The target is a fungal N-terminal domain-containing protein from Apiospora kogelbergensis, or possibly one domain of it.

Target sequence: MAEVLGAVASGVGIAQFAGGIIKTSFRIKKLLEDIKDVPEDLQRHLAQIQLLAPLLAEIDRGPSISNGALLAAADQCRQAALELDVLATDLSHQVQSSKGLQRRFRSLQVVLQKSTIARHEKRVQATIQLLTLAWQLTIYCRQNDLL

Starting minibinder sequence: MLEEAIKRMKEVAEKRKDPSPPPKELFERIIKVLENPDLDEDVVSVLAMIIEYFIEVLEAKNQ

Predicted complex (target, then binder):
Amino acid sequence: MAEVLGAVASGVGIAQFAGGIIKTSFRIKKLLEDIKDVPEDLQRHLAQIQLLAPLLAEIDRGPSISNGALLAAADQCRQAALELDVLATDLSHQVQSSKGLQRRFRSLQVVLQKSTIARHEKRVQATIQLLTLAWQLTIYCRQNDLL
Amino acid sequence: MLEEAIKRMKEVAEKRKDPSPPPKELFERIIKVLENPDLDEDVVSVLAMIIEYFIEVLEAKNQ
């Protein structure tokens, strides 16, 4: 919570954190390009995150963040993005350190982490949905002069 | 905690006299997120905050 509030106060917005999620999702997508039998669920989730980029950028340009639900959702989105970024970095190092190995050994590294990747992606999706819900409520309240 | 918030949200939504579309769509999206069985405790906690905020919105709109 404090890190999100501090980031907002220093000019770092929700879109910057959401942009990090999108960048990390793209890095994971590129790591998966050489792998056969990538789960369709994972591909769909990564594609959905990329389609949310305009909405997340709009949230950052919108009204100042003042409600607790929006701030809490943004903090969870930030935490999920950081966890996914750590995973993407570890996968990149594992893939690069196996550069001299056969293609199937690189694929095996990704396959062995498939459930971990899926778990982190589901968490990212959930936090983006929470952020979207909180944002839609915030906009609705402002458009109707509520709360 | 979350179960109680969901129950209150459903009750307030059912008693609402103004069926404007945006609150209905938001209600349906909240329900769809709740159908996901893999939510961890931190996500559940934030969802509960969102539901409480939604309840406040519905009550304010009813005025």

All structures and binding effects described here are computed predictions, and none has been measured.

The first design carries Ile30→Tyr/Asp42→Leu. In the starting binder, which serves as the parent, Ile30 on helix 2 rests against the target's Leu133, and Asp42 on helix 3 only grazes the target's Gln76 and Arg123. Within the binder, this change greatly decreases predicted affinity for the target. No reliable bound structure emerges. Tyrosine may be too bulky for the space beside Leu133, but the effects of the two mutations cannot be separated.

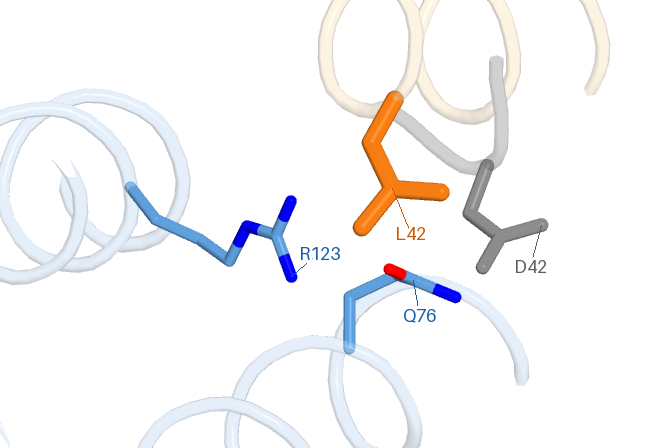
Asp42→Leu near the target's Gln76 and Arg123, with the old side chain gray, the new one orange and target residues blue. These views use one predicted model apiece and draw its polar contacts as dashes; the text follows the consensus of the predictions, so the two can differ.

Next comes Asp40→Ile/Leu47→Phe. The binder's Asp40, in a loop, forms a salt bridge with the target's Arg123, while Leu47 on helix 3 meets the target's Leu130. Probably, the pair leaves the binder binding far less tightly, according to the prediction. The binder's placement becomes uncertain. Isoleucine cannot keep the salt bridge and a phenyl ring may crowd Leu130, so either could be responsible.

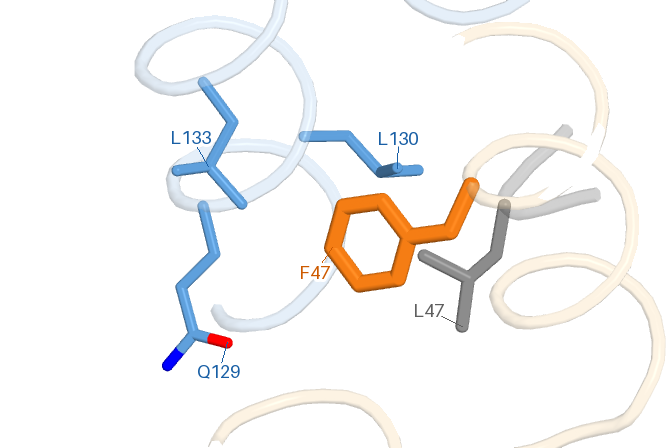
Leu47→Phe beside the target's Gln129, Leu130 and Leu133.

Val57→Ile alters a helix 3 residue that lies against the target's Tyr140 and Cys141. The predicted binding outcome, with the parent as the point of comparison, is a gain. Isoleucine keeps those partners and also reaches the target's Leu137, although the binder's Lys61 loses its hydrogen bond to the target's Asn144. The added methyl group likely fills out a hydrophobic patch. This design becomes the parent.

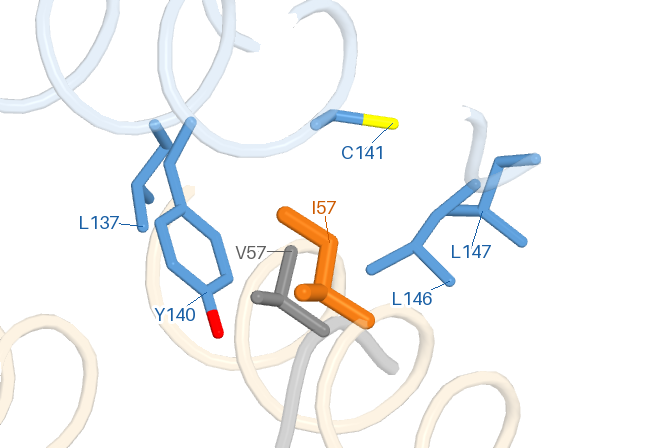
Val57→Ile among the target's Leu137, Tyr140, Cys141, Leu146 and Leu147.

Ala60→Gly removes a methyl group, near the end of helix 3, that touches the target's Leu147. If this mutation is made, binding is expected to be much poorer. The modelled complex is too uncertain to read contacts from. Glycine offers no side chain and tends to loosen helices, so both packing and helix stability may suffer.

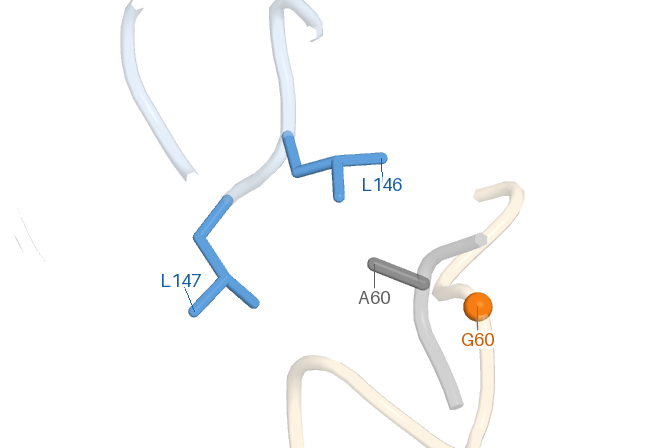
Ala60→Gly near the target's Leu146 and Leu147.

Ser20→Ala/Ala60→Gly combines the same mutation with one at a binder loop serine that has no consistent target contact. Ala60 again starts out against the target's Leu147. Within the binder, the combined change decreases predicted affinity. Neither new residue engages the target steadily, and contact with Leu147 shifts from the binder's Glu56 to Ile57. The contacts do not explain why the loss is smaller than with glycine alone, but both designs argue for keeping Ala60.

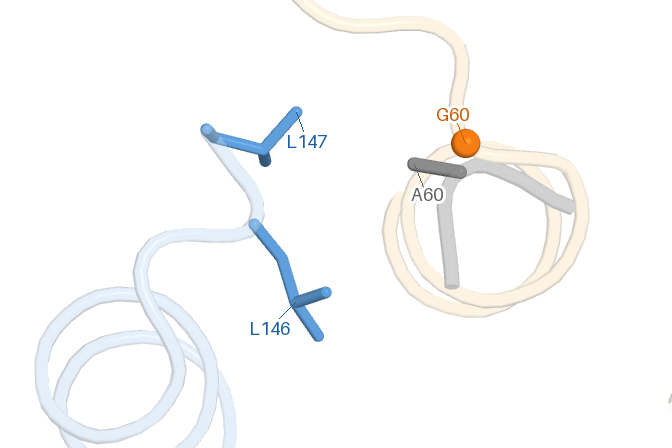
Ala60→Gly, from the double mutant, near the target's Leu146 and Leu147.

In Asp38→Glu/Ile50→Phe, the binder's loop residue Asp38 starts out just brushing the target's Lys122, while Ile50 on helix 3 nestles among the target's Leu130, Leu133 and Ala134. These mutations probably leave the binder holding the target far less tightly in the model. No dependable binding geometry is found. Glutamate preserves the charge, which makes an oversized ring at position 50 the likelier cause, though it is not tested alone.

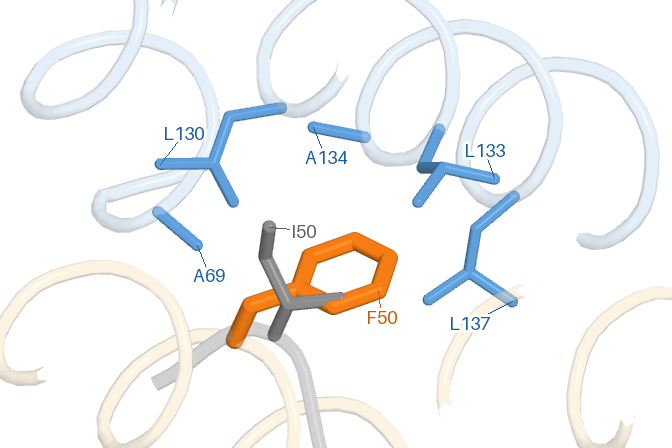
Ile50→Phe among the target's Ala69, Leu130, Leu133, Ala134 and Leu137.

Phe54→Ile replaces a helix 3 ring that leans on the target's Leu137. Against the parent, the computed binding outcome is a large loss. The binder no longer docks convincingly. Since isoleucine is also hydrophobic, the position seems to need the reach or flat shape of phenylalanine, perhaps to support the binder's own core as well.

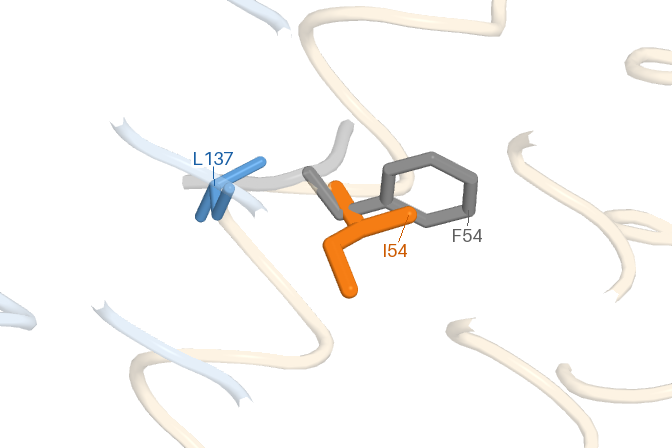
Phe54→Ile beside the target's Leu137.

Val43→Gln/Tyr53→Phe changes two helix 3 residues. Val43 contacts the target's Ala126 and Leu130. Tyr53 hydrogen-bonds to the target's Asn67 and also lies against Ala69, Leu137 and Leu147. If both mutations are made, binding is predicted to be better. Gln43 retains only Leu130, while Phe53 gives up the hydrogen bond, keeps its neighbors and adds the target's Thr138 and Cys141. The binder's Asp38 also settles against the target's Lys122. Without its hydroxyl the ring may sit better in a largely nonpolar pocket, but neither mutation can be credited alone. Both pass into the new parent.

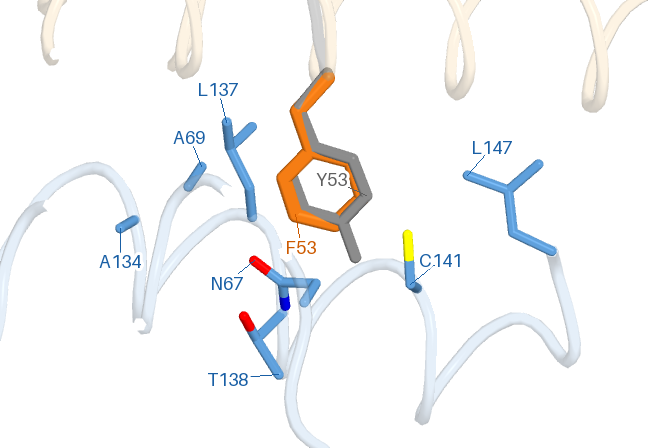
Tyr53→Phe among the target's Asn67, Ala69, Ala134, Leu137, Thr138, Cys141 and Leu147.

Val33→Leu lengthens a helix 2 side chain that touches the target's Gln129 and Leu133. Within the binder, the change does not appreciably alter predicted affinity. Leucine keeps Gln129 and exchanges Leu133 for the target's Leu130, apparently trading one hydrophobic contact for a similar one. The parent keeps its valine.

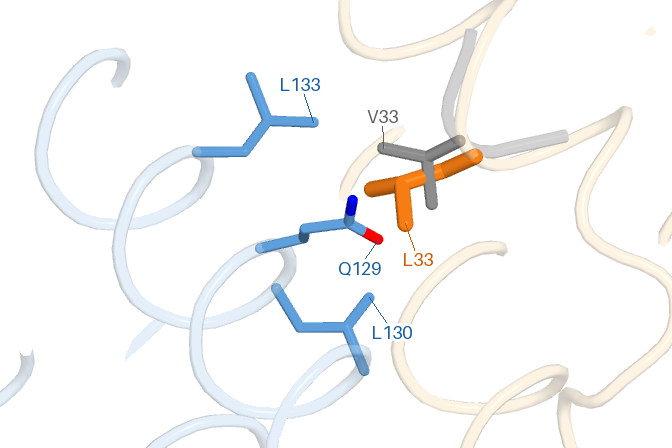
Val33→Leu beside the target's Gln129, Leu130 and Leu133.

The next design is Leu26→Gly/Asp38→Leu. Leu26 on helix 2 covers the target's Leu137 and Tyr140, and the binder's Asp38 now forms a salt bridge with the target's Lys122. Probably, as modelled, the pair leaves the binder binding less tightly. Gly26 has no lasting contact, and Leu38 touches Lys122 without pairing with its charge. The binder's Pro23, Arg29 and Val33 also lose contact with the target's Tyr140, Gln136 and Leu133, respectively. This suggests that helix 2 is less well seated, though the missing salt bridge may contribute too.

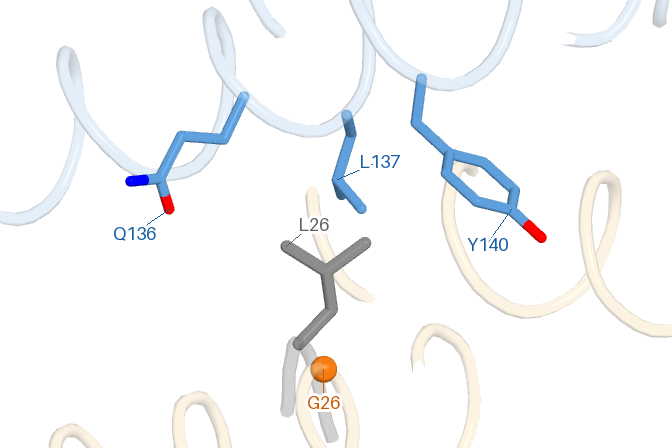
Leu26→Gly near the target's Gln136, Leu137 and Tyr140.

Glu56→Ser shortens a helix 3 residue that lies alongside the target's Leu147. The predicted binding outcome, relative to the parent, is a wash. Serine still touches Leu147, which implies that neither the charge nor the length of glutamate matters much here. The mutation is not carried forward.

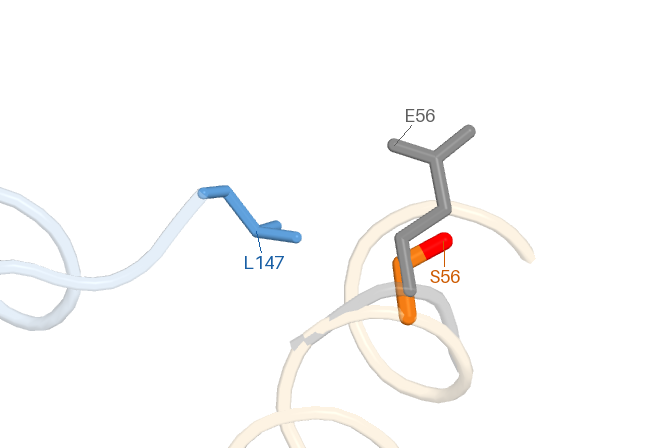
Glu56→Ser beside the target's Leu147.

Arg29→Glu/Ile50→Thr involves both interface helices. Arg29 on helix 2 hydrogen-bonds to the target's Gln136, and Ile50 on helix 3 sits among the target's Leu130, Leu133 and Ala134. If these mutations are made, binding is expected to be poorer. Glu29 merely skims Leu133 and Gln136, and Thr50 keeps only Leu133. A smaller, more polar residue plausibly underfills the hydrophobic site at position 50, although the lost hydrogen bond could share the blame.

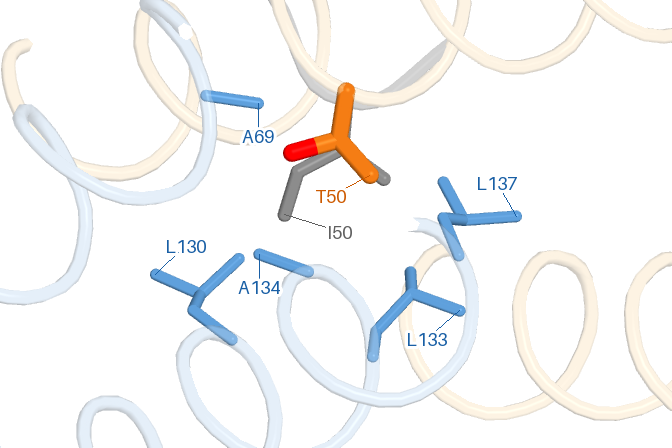
Ile50→Thr among the target's Ala69, Leu130, Leu133, Ala134 and Leu137.

Leu26→Phe enlarges the helix 2 residue that covers the target's Leu137 and Tyr140. Within the binder, this change leaves predicted affinity about the same. The ring keeps both partners and adds the target's Gln136, but the binder's Arg29 stops resting against that glutamine, so the differences may cancel. Considered with the glycine design, the position seems to favor hydrophobic bulk without demanding an exact shape. Leucine stays.

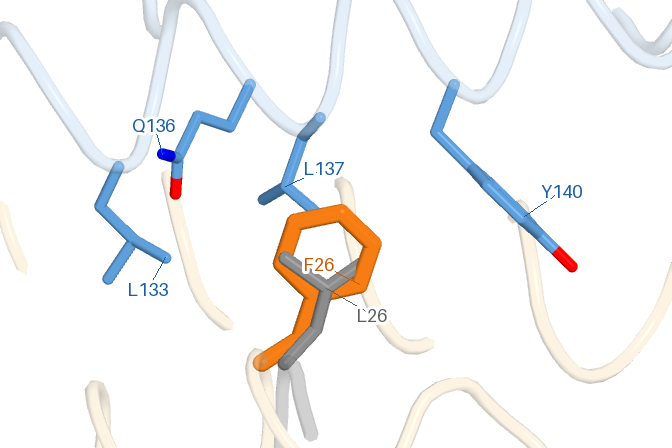
Leu26→Phe beside the target's Leu133, Gln136, Leu137 and Tyr140.

Asn36→Tyr replaces a binder loop residue that hydrogen-bonds to the target's Gln129. The prediction is that it probably leaves the binder binding less tightly. Tyrosine spreads across the target's Gln125, Ala126 and Gln129, but the hydrogen bond disappears and the binder's Asp38 no longer nestles against the target's Lys122. The broader contact apparently fails to make up for disturbing the loop's polar interactions.

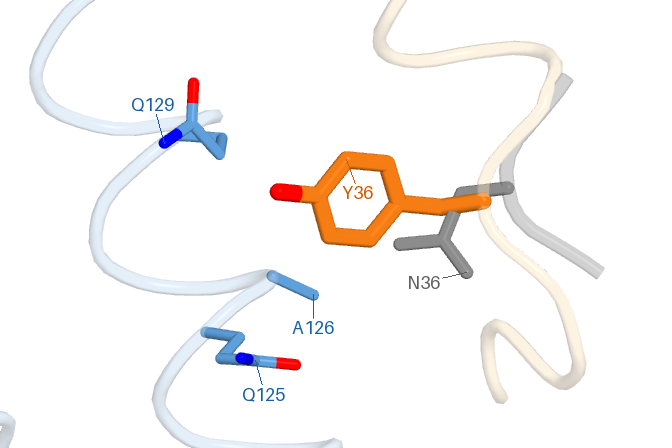
Asn36→Tyr beside the target's Gln125, Ala126 and Gln129.

Gln43→Tyr/Leu47→Lys changes two helix 3 residues that both contact the target's Leu130. The computed binding outcome, compared with the parent, is a large loss. Tyr43 keeps Leu130, reaches the target's Gln76 and Thr127, and hydrogen-bonds to its Arg123, while Lys47 hardly meets Leu130. The binder's Leu39 gains contact with the target's Ala126, but Val33 and Asp38 lose their packing against the target's Gln129 and Lys122, and the salt bridge from Asp40 to Arg123 breaks. A charge beside Leu130 is likely costly, and the tyrosine may also displace the loop.

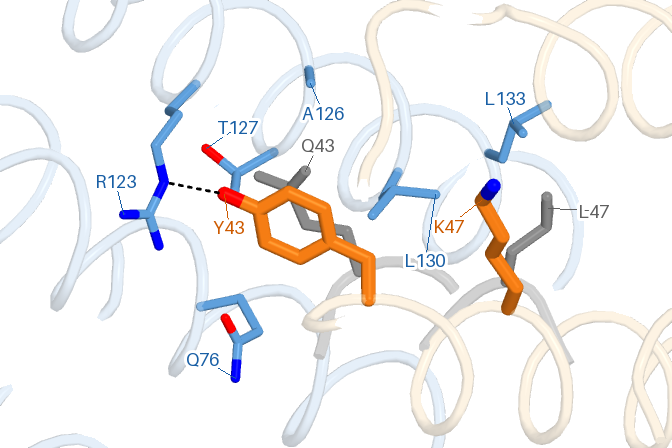
Gln43→Tyr/Leu47→Lys near the target's Gln76, Arg123, Ala126, Thr127, Leu130 and Leu133.

Pro23→Glu alters a residue near the start of helix 2 that rests on the target's Tyr140. If this mutation is made, binding is predicted to be better. Glutamate itself scarcely touches Tyr140, but the binder's Ser20 gains a hydrogen bond to it. The benefit may therefore be indirect, with the loss of a rigid proline letting the neighboring loop adjust. This design becomes the parent.

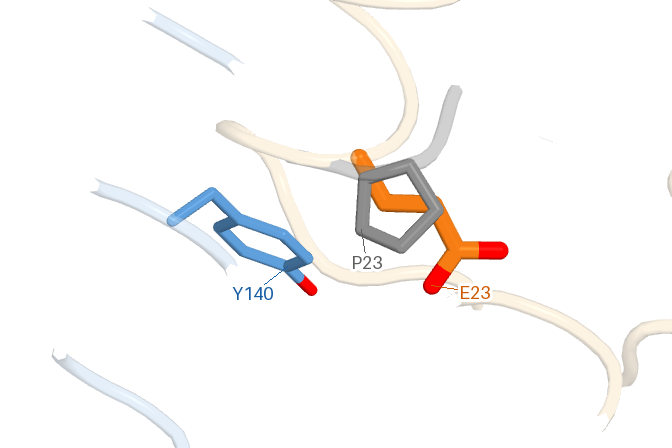
Pro23→Glu beside the target's Tyr140.

Val46→Thr puts a hydroxyl on a helix 3 residue surrounded by the target's Ala72, Ala73, Gln76 and Leu130. Within the binder, the change makes little difference to predicted affinity. Threonine keeps the same neighbors, though the binder's Met49 loses touch with the target's Ala69. The similar branched shape probably explains the tolerance. Valine is retained.

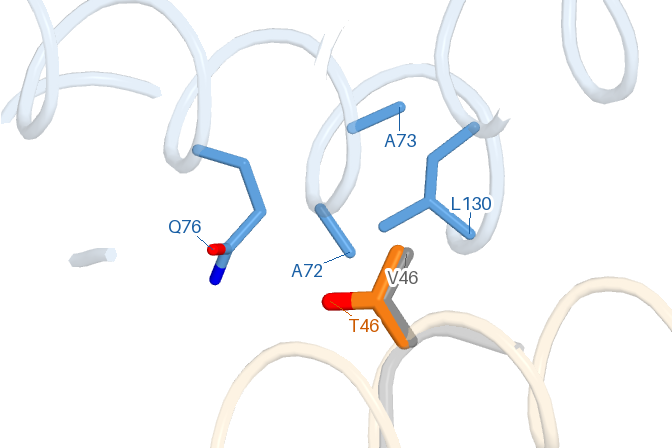
Val46→Thr among the target's Ala72, Ala73, Gln76 and Leu130.

The best design overall carries Pro23→Glu/Val43→Gln/Tyr53→Phe/Val57→Ile. It is predicted to bind far better than the starting binder, with a confidently modelled interface.

Final sequence: MLEEAIKRMKEVAEKRKDPSPPEKELFERIIKVLENPDLDEDQVSVLAMIIEFFIEILEAKNQ

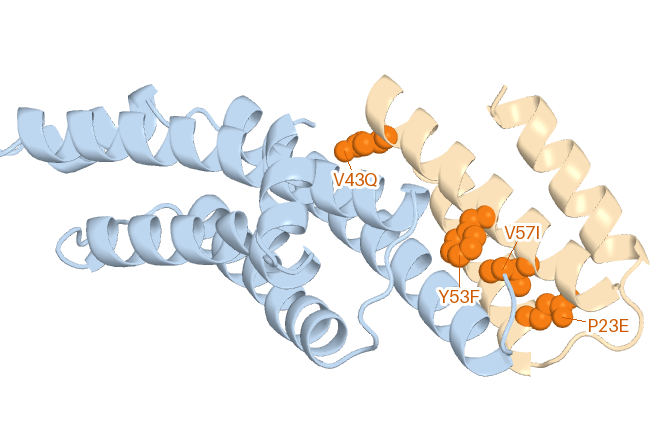
The whole final complex, with the target pale blue, the binder pale orange and the side chains that differ from the start as orange spheres.

The predictions favor a binder that covers the target's hydrophobic strip of Leu130, Leu133, Ala134, Leu137, Tyr140 and Cys141 with closely fitted side chains. On binder helix 3, that means leucine at 47, isoleucine at 50 and 57, phenylalanine at 54 and alanine at 60, with Phe53 and Gln43 favored as a pair. Helix 2 contributes Ile30 and a substantial hydrophobic residue at 26, either leucine or phenylalanine. Position 33 accepts valine or leucine, 46 valine or threonine, and 56 glutamate or serine.

Around that strip, the predictions favor keeping the polar links from the binder's Ser20, Arg29, Asn36, Asp38 and Asp40 to the target's Tyr140, Gln136, Gln129, Lys122 and Arg123, respectively, and they prefer glutamate to proline at binder position 23. Single mutations argue against tyrosine at 36, isoleucine at 54 and glycine at 60. With less certainty, because the evidence comes from paired mutations, the predictions also disfavor aromatic rings at 30, 47 and 50, polar or charged residues at 47 and 50, and glycine at 26.